A nanobody meets a rubredoxin-like domain

The target is a rubredoxin-like domain-containing protein from Weeksellaceae, and the sequence used here may be just one domain of it.

Target sequence: MIEYNCRVCGFNIFPDEFWEDESPTYLICPCCGCESGNDDYKIDSIKQYRDIWISKGAKWFNPKEIPEDWHLEEQLEKIPTKFR

The binder is a 125-residue nanobody, numbered sequentially along its chain rather than by an antibody scheme.

Starting design: EVQLLESGGGLVQPGGSLRLSCAASGRTYRIRLMGWFRQAPGKGREFVATIFVKGGTTYYGDSVKGRFTISRDNSKNTAYLQMNSLRAEDTAVYYCAAGNVNPDDSYDPEKYEYWGQGTQVTVSS

Folding the sequences together gives this model.
Amino acid sequence: MIEYNCRVCGFNIFPDEFWEDESPTYLICPCCGCESGNDDYKIDSIKQYRDIWISKGAKWFNPKEIPEDWHLEEQLEKIPTKFR
Amino acid sequence: EVQLLESGGGLVQPGGSLRLSCAASGRTYRIRLMGWFRQAPGKGREFVATIFVKGGTTYYGDSVKGRFTISRDNSKNTAYLQMNSLRAEDTAVYYCAAGNVNPDDSYDPEKYEYWGQGTQVTVSS
Repeated sequence: MIEYNCRVCGFNIFPDEFWEDESPTYLICPCCGCESGNDDYKIDSIKQYRDIWISKGAKWFNPKEIPEDWHLEEQLEKIPTKFR
Repeated sequence: EVQLLESGGGLVQPGGSLRLSCAASGRTYRIRLMGWFRQAPGKGREFVATIFVKGGTTYYGDSVKGRFTISRDNSKNTAYLQMNSLRAEDTAVYYCAAGNVNPDDSYDPEKYEYWGQGTQVTVSS
């Protein structure tokens, strides 16, 4: 299973990948800053990272990467169910 | 599809200072480490310094520890190399390098996918 959506915040980096099956790519989500394989391998770690990121205002790790017309609520809906 | 734009460099006397800059553009989330290697005439590429884009952990080559400082401005996707107490042996072409590199391989130029054009630094009395 190839994962294009950040497990923490739902940001899609297609055609790049955060995970290939059980193998992380170690790419850093430009939105929440989550590093594949280091911050997102356990559900508890994913939820903790997300809660902290949201509590700090859900700011972009790479502000130059913010898409036009970006909305946090819409992006969070893209988080796969098993990682919510 | 990452591009590295380098600036800085030049001619300086021993004991002097220079600051190099390297700005990344494109798919910058592919960059885990950013840094510099240098190549003197007739030599291979020597590891100078790298910085993790997340958290800011830094690594330095033995020959530059204490004299060079690497830093990064995340909002500009730009790394900086402050070179102090320059010596004649620091004379080289300095190449910005970046990629999705394992920390344990930070010293290995073959692990970096993206490279700048190089900037000449000359330290001469």

The site on the target includes strand residues Tyr26, Leu27, Ile28, Gly33, Cys34 and Glu35, loop residues Ile13, Pro15, Asp16, Thr25, Pro30, Asn38, Asp39, Phe61 and Asn62, and helical residues Tyr49, Lys64 and Glu65. It mixes acidic side chains with nonpolar ones. The nanobody initially meets it with all three binding loops, CDR1, CDR2 and CDR3, and with its framework residue Asn74.

All structures, and all verdicts on binding, come from computation rather than experiment. Each round makes a change to the nanobody and compares it with the parent sequence, meaning the best design so far.

What happens with Val53→Met, in CDR2? The change is predicted to be harmful. Valine only grazes the target's Ile28 and Phe61, and with methionine the complex can no longer be modelled reliably. The longer side chain may lack room, though there is no dependable structure to confirm this. Valine stays.

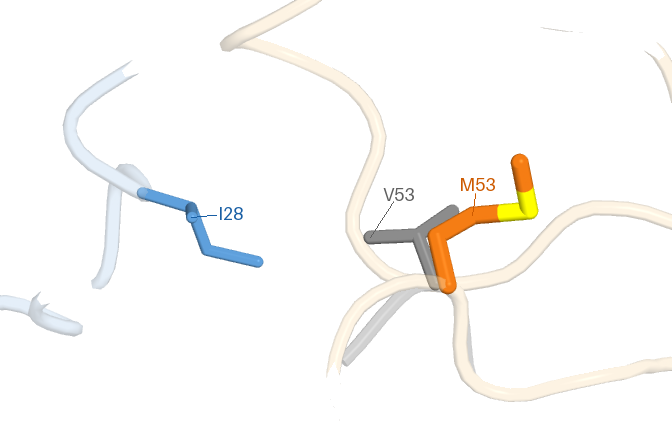
Val53→Met beside target Ile28, with the old side chain in gray, the new one in orange and target residues in blue. Dashes in these pictures mark polar contacts in a single prediction; the text follows the consensus of the predictions, so the two can differ.

How does Arg30→Gly fare in CDR1? The calculation disfavors it. Arginine forms a salt bridge, a close pairing of opposite charges, with the target's Asp16. Glycine has no side chain to offer and also loosens the backbone, either of which could explain why the binding position becomes uncertain. The change is dropped.

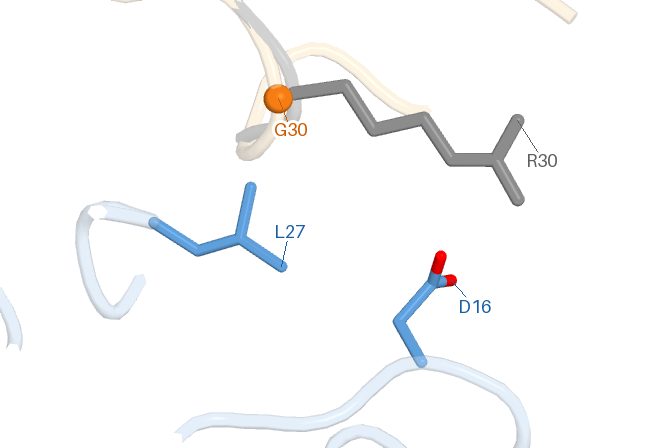
Arg30→Gly, shown with target Asp16 and Leu27.

What about the charge reversal Lys111→Glu in CDR3? It is predicted to be harmless, with no real gain either. Neither side chain keeps up a contact with the target, which probably explains the indifference. Elsewhere, the binder's Thr28 loses its hydrogen bond to target Glu65 at no evident cost. The parent sequence keeps lysine.

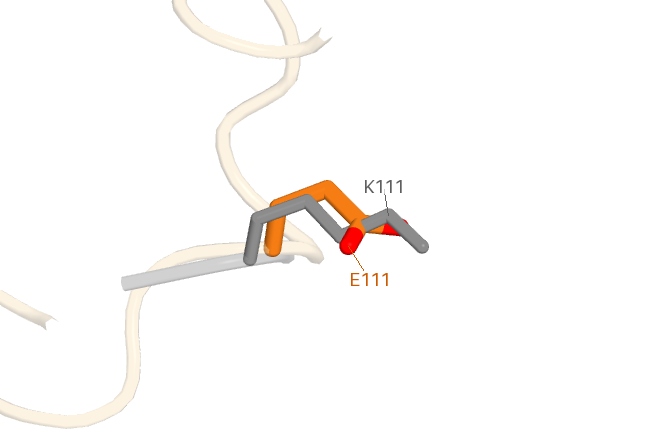
Lys111→Glu, with no target residue near enough to be drawn.

What does Lys54→Gly do in CDR2? It is expected to hurt. The lysine forms a salt bridge with target Asp39 and hydrogen bonds with Tyr49 and the backbone of Gly33, an environment well suited to its positively charged tip. Glycine can supply none of this, and the model finds no trustworthy placement for the nanobody. Lysine remains.

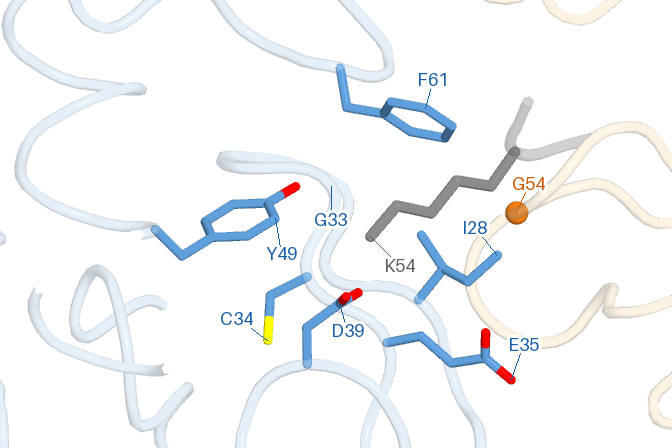
Lys54→Gly among target Ile28, Gly33, Cys34, Glu35, Asp39, Tyr49 and Phe61.

How is Arg32→Lys, in CDR1, judged? This change is disfavored by the calculation. Arginine lies against the target's Tyr26 and pairs with Glu35, whereas the lysine variant yields no reliable complex. Both are positive, so charge alone seems insufficient. Arginine's greater reach and flat guanidinium group may suit an aromatic ring and a carboxylate better, and it is retained.

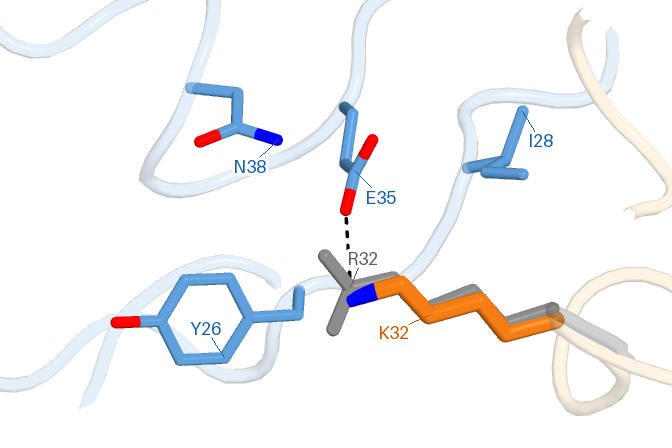
Arg32→Lys, shown with target Tyr26, Ile28, Glu35 and Asn38.

Back in CDR2, what comes of Val53→Leu? The prediction is that it is harmful. Valine's light touch on target Ile28 and Phe61 gives way to a complex too uncertain to interpret. Leucine and methionine are both nonpolar and both longer than valine, which suggests that this spot prefers a compact side chain. Valine again stays.

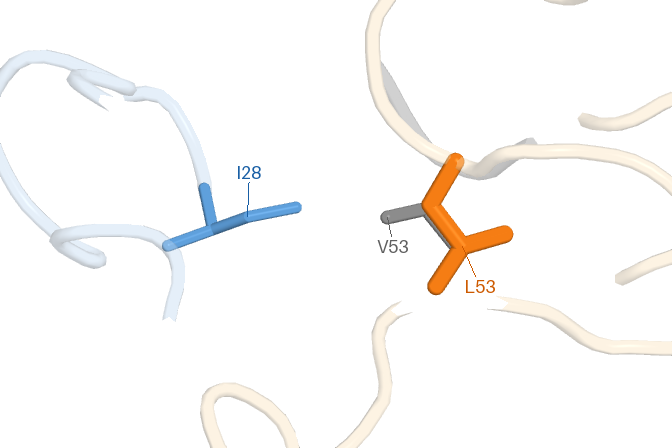
Val53→Leu beside target Ile28.

What is the effect of Asn100→Leu in CDR3? It is predicted to be harmless, leaving the design about level with the parent sequence. Asparagine hydrogen-bonds to the backbone of target Thr25, while leucine rests against target Leu27 instead. The binder's Arg30 also gains contact with Leu27, but its Thr28 loses the bond to Glu65 and its Tyr29 loses touch with Pro30. Gains and losses appear to cancel, and the change is not kept.

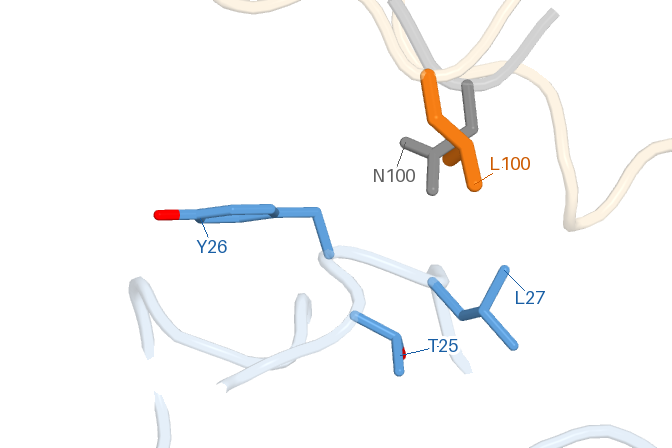
Asn100→Leu, shown with target Thr25, Tyr26 and Leu27.

How does Lys54→Arg turn out in CDR2? The calculation disfavors the swap. Lysine's links to target Gly33, Asp39 and Tyr49 are replaced by a binding arrangement that cannot be predicted with confidence. Taken with the glycine result, this suggests that the site needs a charged tip of the right size, and that arginine's is too broad. Lysine is kept.

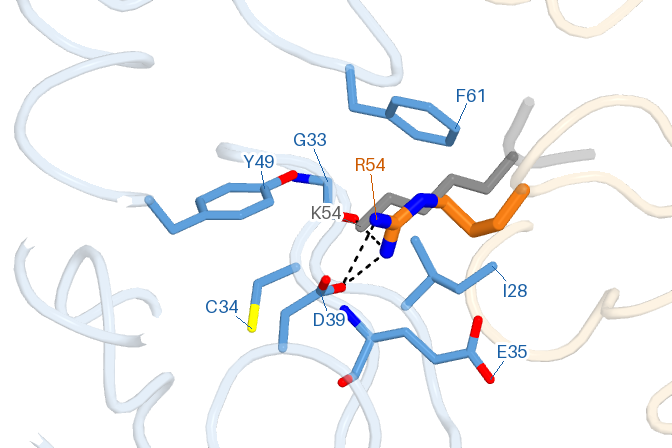
Lys54→Arg among target Ile28, Gly33, Cys34, Glu35, Asp39, Tyr49 and Phe61.

And Asn100→Arg, in CDR3? This is strongly favored by the calculation. Arginine keeps the hydrogen bond to the backbone of target Thr25 and also lies along Leu27, so it seems to combine what asparagine and leucine each offer. Nearby, the binder's Tyr29 gains a backbone-to-backbone hydrogen bond with target Ile28, its Arg30 meets Leu27 and its Lys54 meets Ile28, although its Thr28 lets go of Glu65. This design becomes the parent sequence.

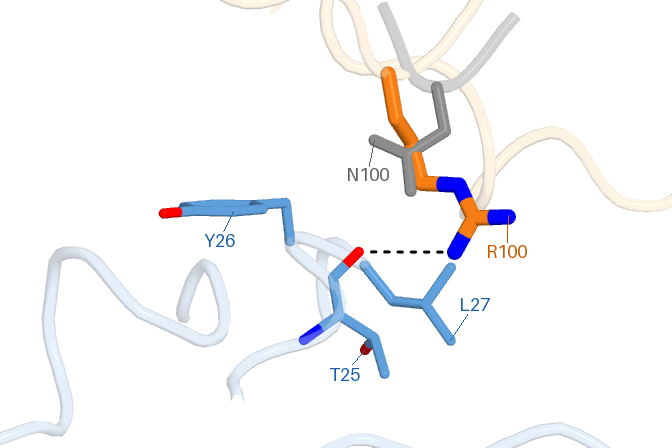
Asn100→Arg, shown with target Thr25, Tyr26 and Leu27.

What does Phe52→Arg bring to CDR2? It is predicted to be helpful. Phenylalanine has no lasting contact with the target, but arginine forms a salt bridge with Glu35, and the binder's Arg32 now nestles against that glutamate too. The binder's Lys54 loses its nonpolar contacts with Ile28 and Phe61, a cost that the new charge pair apparently outweighs. Arg52 joins Arg100 in the parent sequence.

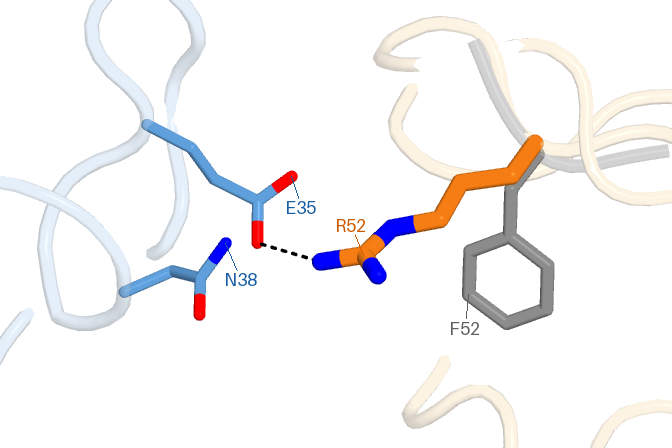
Phe52→Arg, shown with target Glu35 and Asn38.

What follows from Arg32→Thr in CDR1? It is expected to hurt badly. Arginine sits against target Tyr26 and Glu35 and forms a salt bridge with the latter. Short, uncharged threonine is unlikely to do either job, and no convincing complex emerges. The binder's Arg52 seems unable to make up for the loss, so Arg32 stays.

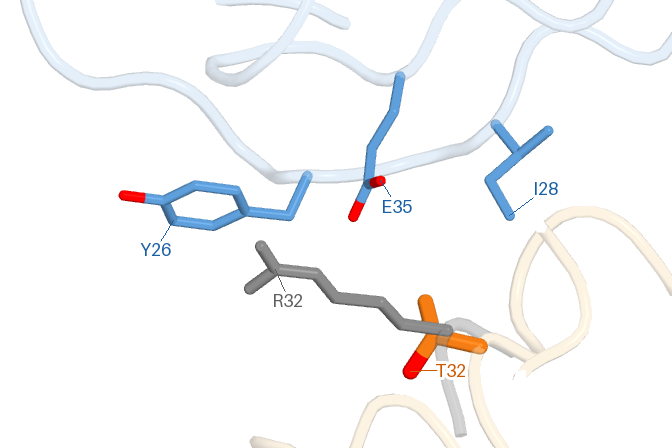
Arg32→Thr, shown with target Tyr26, Ile28 and Glu35.

How does Arg100→Lys compare in CDR3? The calculation strongly disfavors it. Where arginine bonds to the backbone of target Thr25 and leans on Leu27, lysine only brushes both. The benefit of arginine therefore probably comes from its shape and hydrogen bonding more than from charge alone. The parent sequence is unchanged.

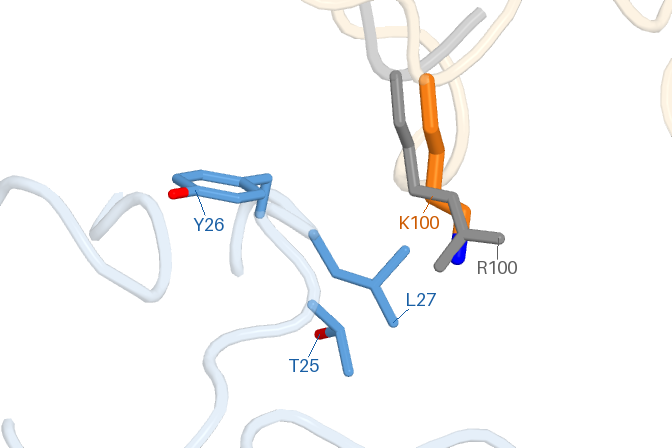
Arg100→Lys, shown with target Thr25, Tyr26 and Leu27.

What does Arg30→Gly do in CDR1 of the current parent sequence? The change is predicted to be very harmful. The salt bridge to target Asp16 disappears, and contact with Leu27 dwindles to almost nothing. The binder's Tyr29 also comes away from Leu27, and its Arg32 fits less closely against Glu35. Arg30 thus appears to help hold its neighbors in place, and it is retained.

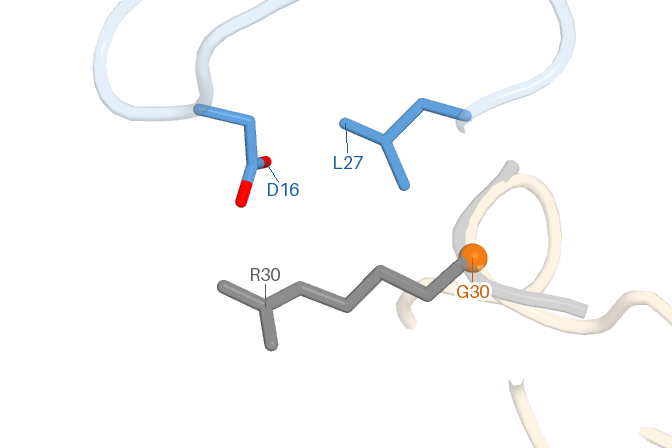
Arg30→Gly in the current parent sequence, with target Asp16 and Leu27.

What about Arg30→His at the same position? It is expected to hurt a great deal. Histidine still touches target Leu27 and hydrogen-bonds to Asp16, but the salt bridge is gone. Since histidine is mostly uncharged at neutral pH, this result and the glycine ones suggest that Asp16 needs a fully charged partner. Arginine stays.

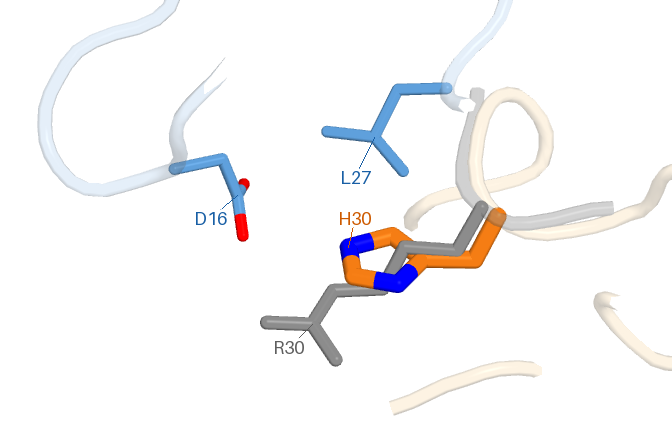
Arg30→His, shown with target Asp16 and Leu27.

How does Arg52→Trp fare in CDR2? It is heavily disfavored by the calculation. Tryptophan lies against target Glu35 and hydrogen-bonds to it, but cannot replace the salt bridge. The binder's Asn74 also loses its hydrogen bond to the backbone of Phe61, perhaps because the bulky ring shifts the nanobody. With both aromatic residues trailing arginine here, charge looks important, and the change is discarded.

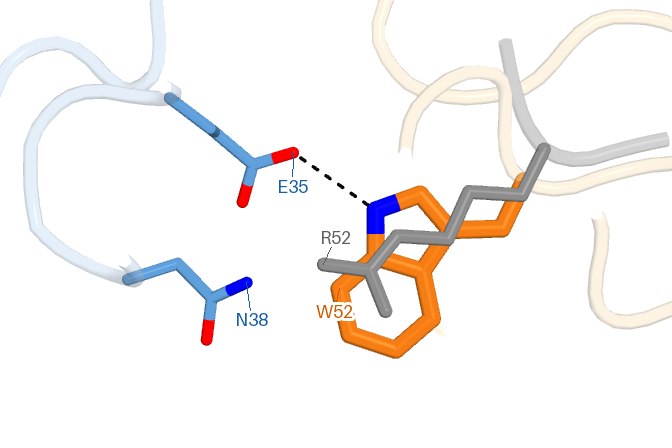
Arg52→Trp, shown with target Glu35 and Asn38.

What is the verdict on Thr28→Ser in CDR1? It is predicted to be harmful. Both side chains make only faint contact with target Asn62, so the contacts do not explain the result. Threonine's extra methyl group might help shape the loop, but that is conjecture. Threonine remains.

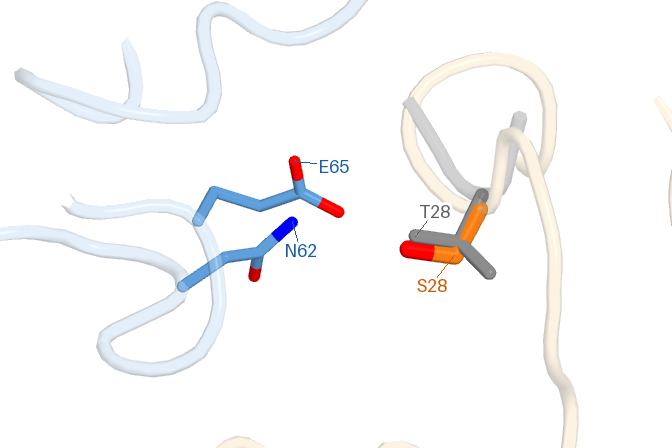
Thr28→Ser, shown with target Asn62 and Glu65.

What happens with Tyr29→Trp, also in CDR1? This change is expected to help. Like tyrosine, tryptophan rests on target Ile13, Leu27 and Pro30, hydrogen-bonds to Asp16 and keeps the backbone-to-backbone bond with Ile28. It gives up the close fit against Asp16 but reaches Glu65. The larger ring probably covers this patch better while still donating a hydrogen bond, and Trp29 enters the parent sequence.

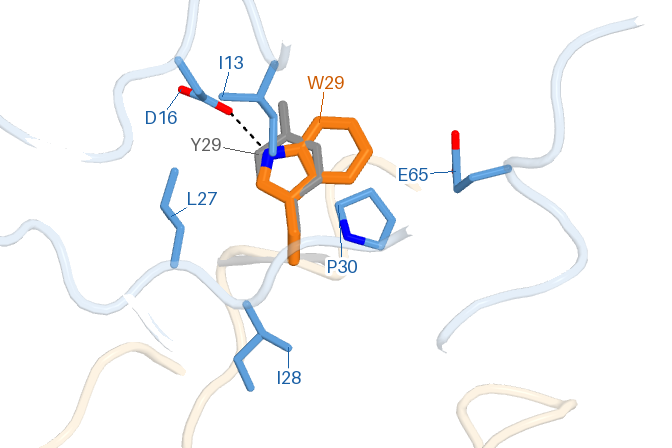
Tyr29→Trp among target Ile13, Asp16, Leu27, Ile28, Pro30 and Glu65.

How does Arg32→Leu perform in CDR1? The calculation disfavors it by a wide margin. Leucine finds the target's Ile28 but gives up Tyr26 and Glu35, salt bridge included, and the binder's Trp29 loses contact with Glu65. As with lysine and threonine, the likely problem is that it cannot match arginine's combination of charge, reach and flat shape. The change is not kept.

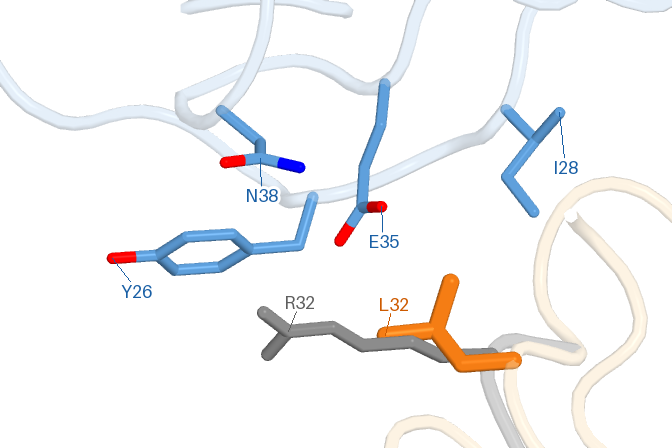
Arg32→Leu, shown with target Tyr26, Ile28, Glu35 and Asn38.

The best design overall carries Tyr29→Trp + Phe52→Arg + Asn100→Arg. The calculation favors it strongly over the starting design and models its interface with confidence.

Final design: EVQLLESGGGLVQPGGSLRLSCAASGRTWRIRLMGWFRQAPGKGREFVATIRVKGGTTYYGDSVKGRFTISRDNSKNTAYLQMNSLRAEDTAVYYCAAGRVNPDDSYDPEKYEYWGQGTQVTVSS

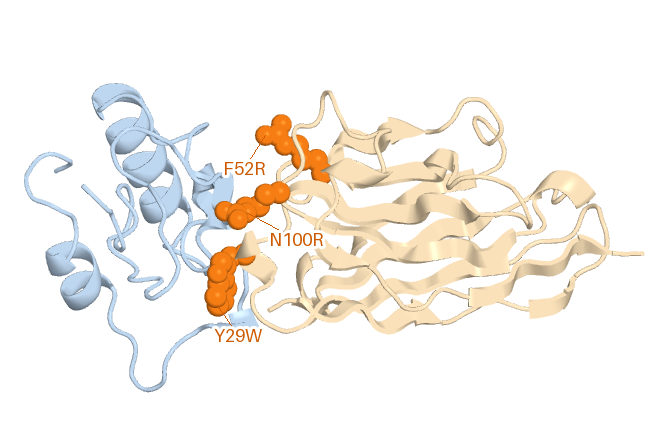
The whole final complex, with the target in pale blue, the binder in pale orange and side chains that differ from the start as orange spheres.

For this target, the predictions favor positive side chains matched to its acidic residues: binder Arg30 facing Asp16, Arg32 and Arg52 facing Glu35, and Lys54 facing Asp39, Tyr49 and the backbone of Gly33. They also favor side chains that combine hydrogen bonding with nonpolar contact, namely Arg100 at target Thr25 and Leu27, and Trp29 at Asp16 and the patch formed by Ile13, Leu27 and Pro30.

Around these, the preferred binder residues are a compact valine at 53, against target Ile28 and Phe61, and threonine at 28, which hydrogen-bonds to Asn62 in the final model. The binder's Arg27, at Pro15 and Asp16, and its Asn74, at Phe61, also belong to the interface, though neither is varied. Position 111 lies away from the target and tolerates a charge reversal.

The predictions advise against removing the charge at binder positions 30, 32, 52 or 54, lengthening the side chain at 53, or trimming 28 to serine. They also warn against treating lysine and arginine as interchangeable, since the modelled interface prefers arginine at 32 and 100 but lysine at 54.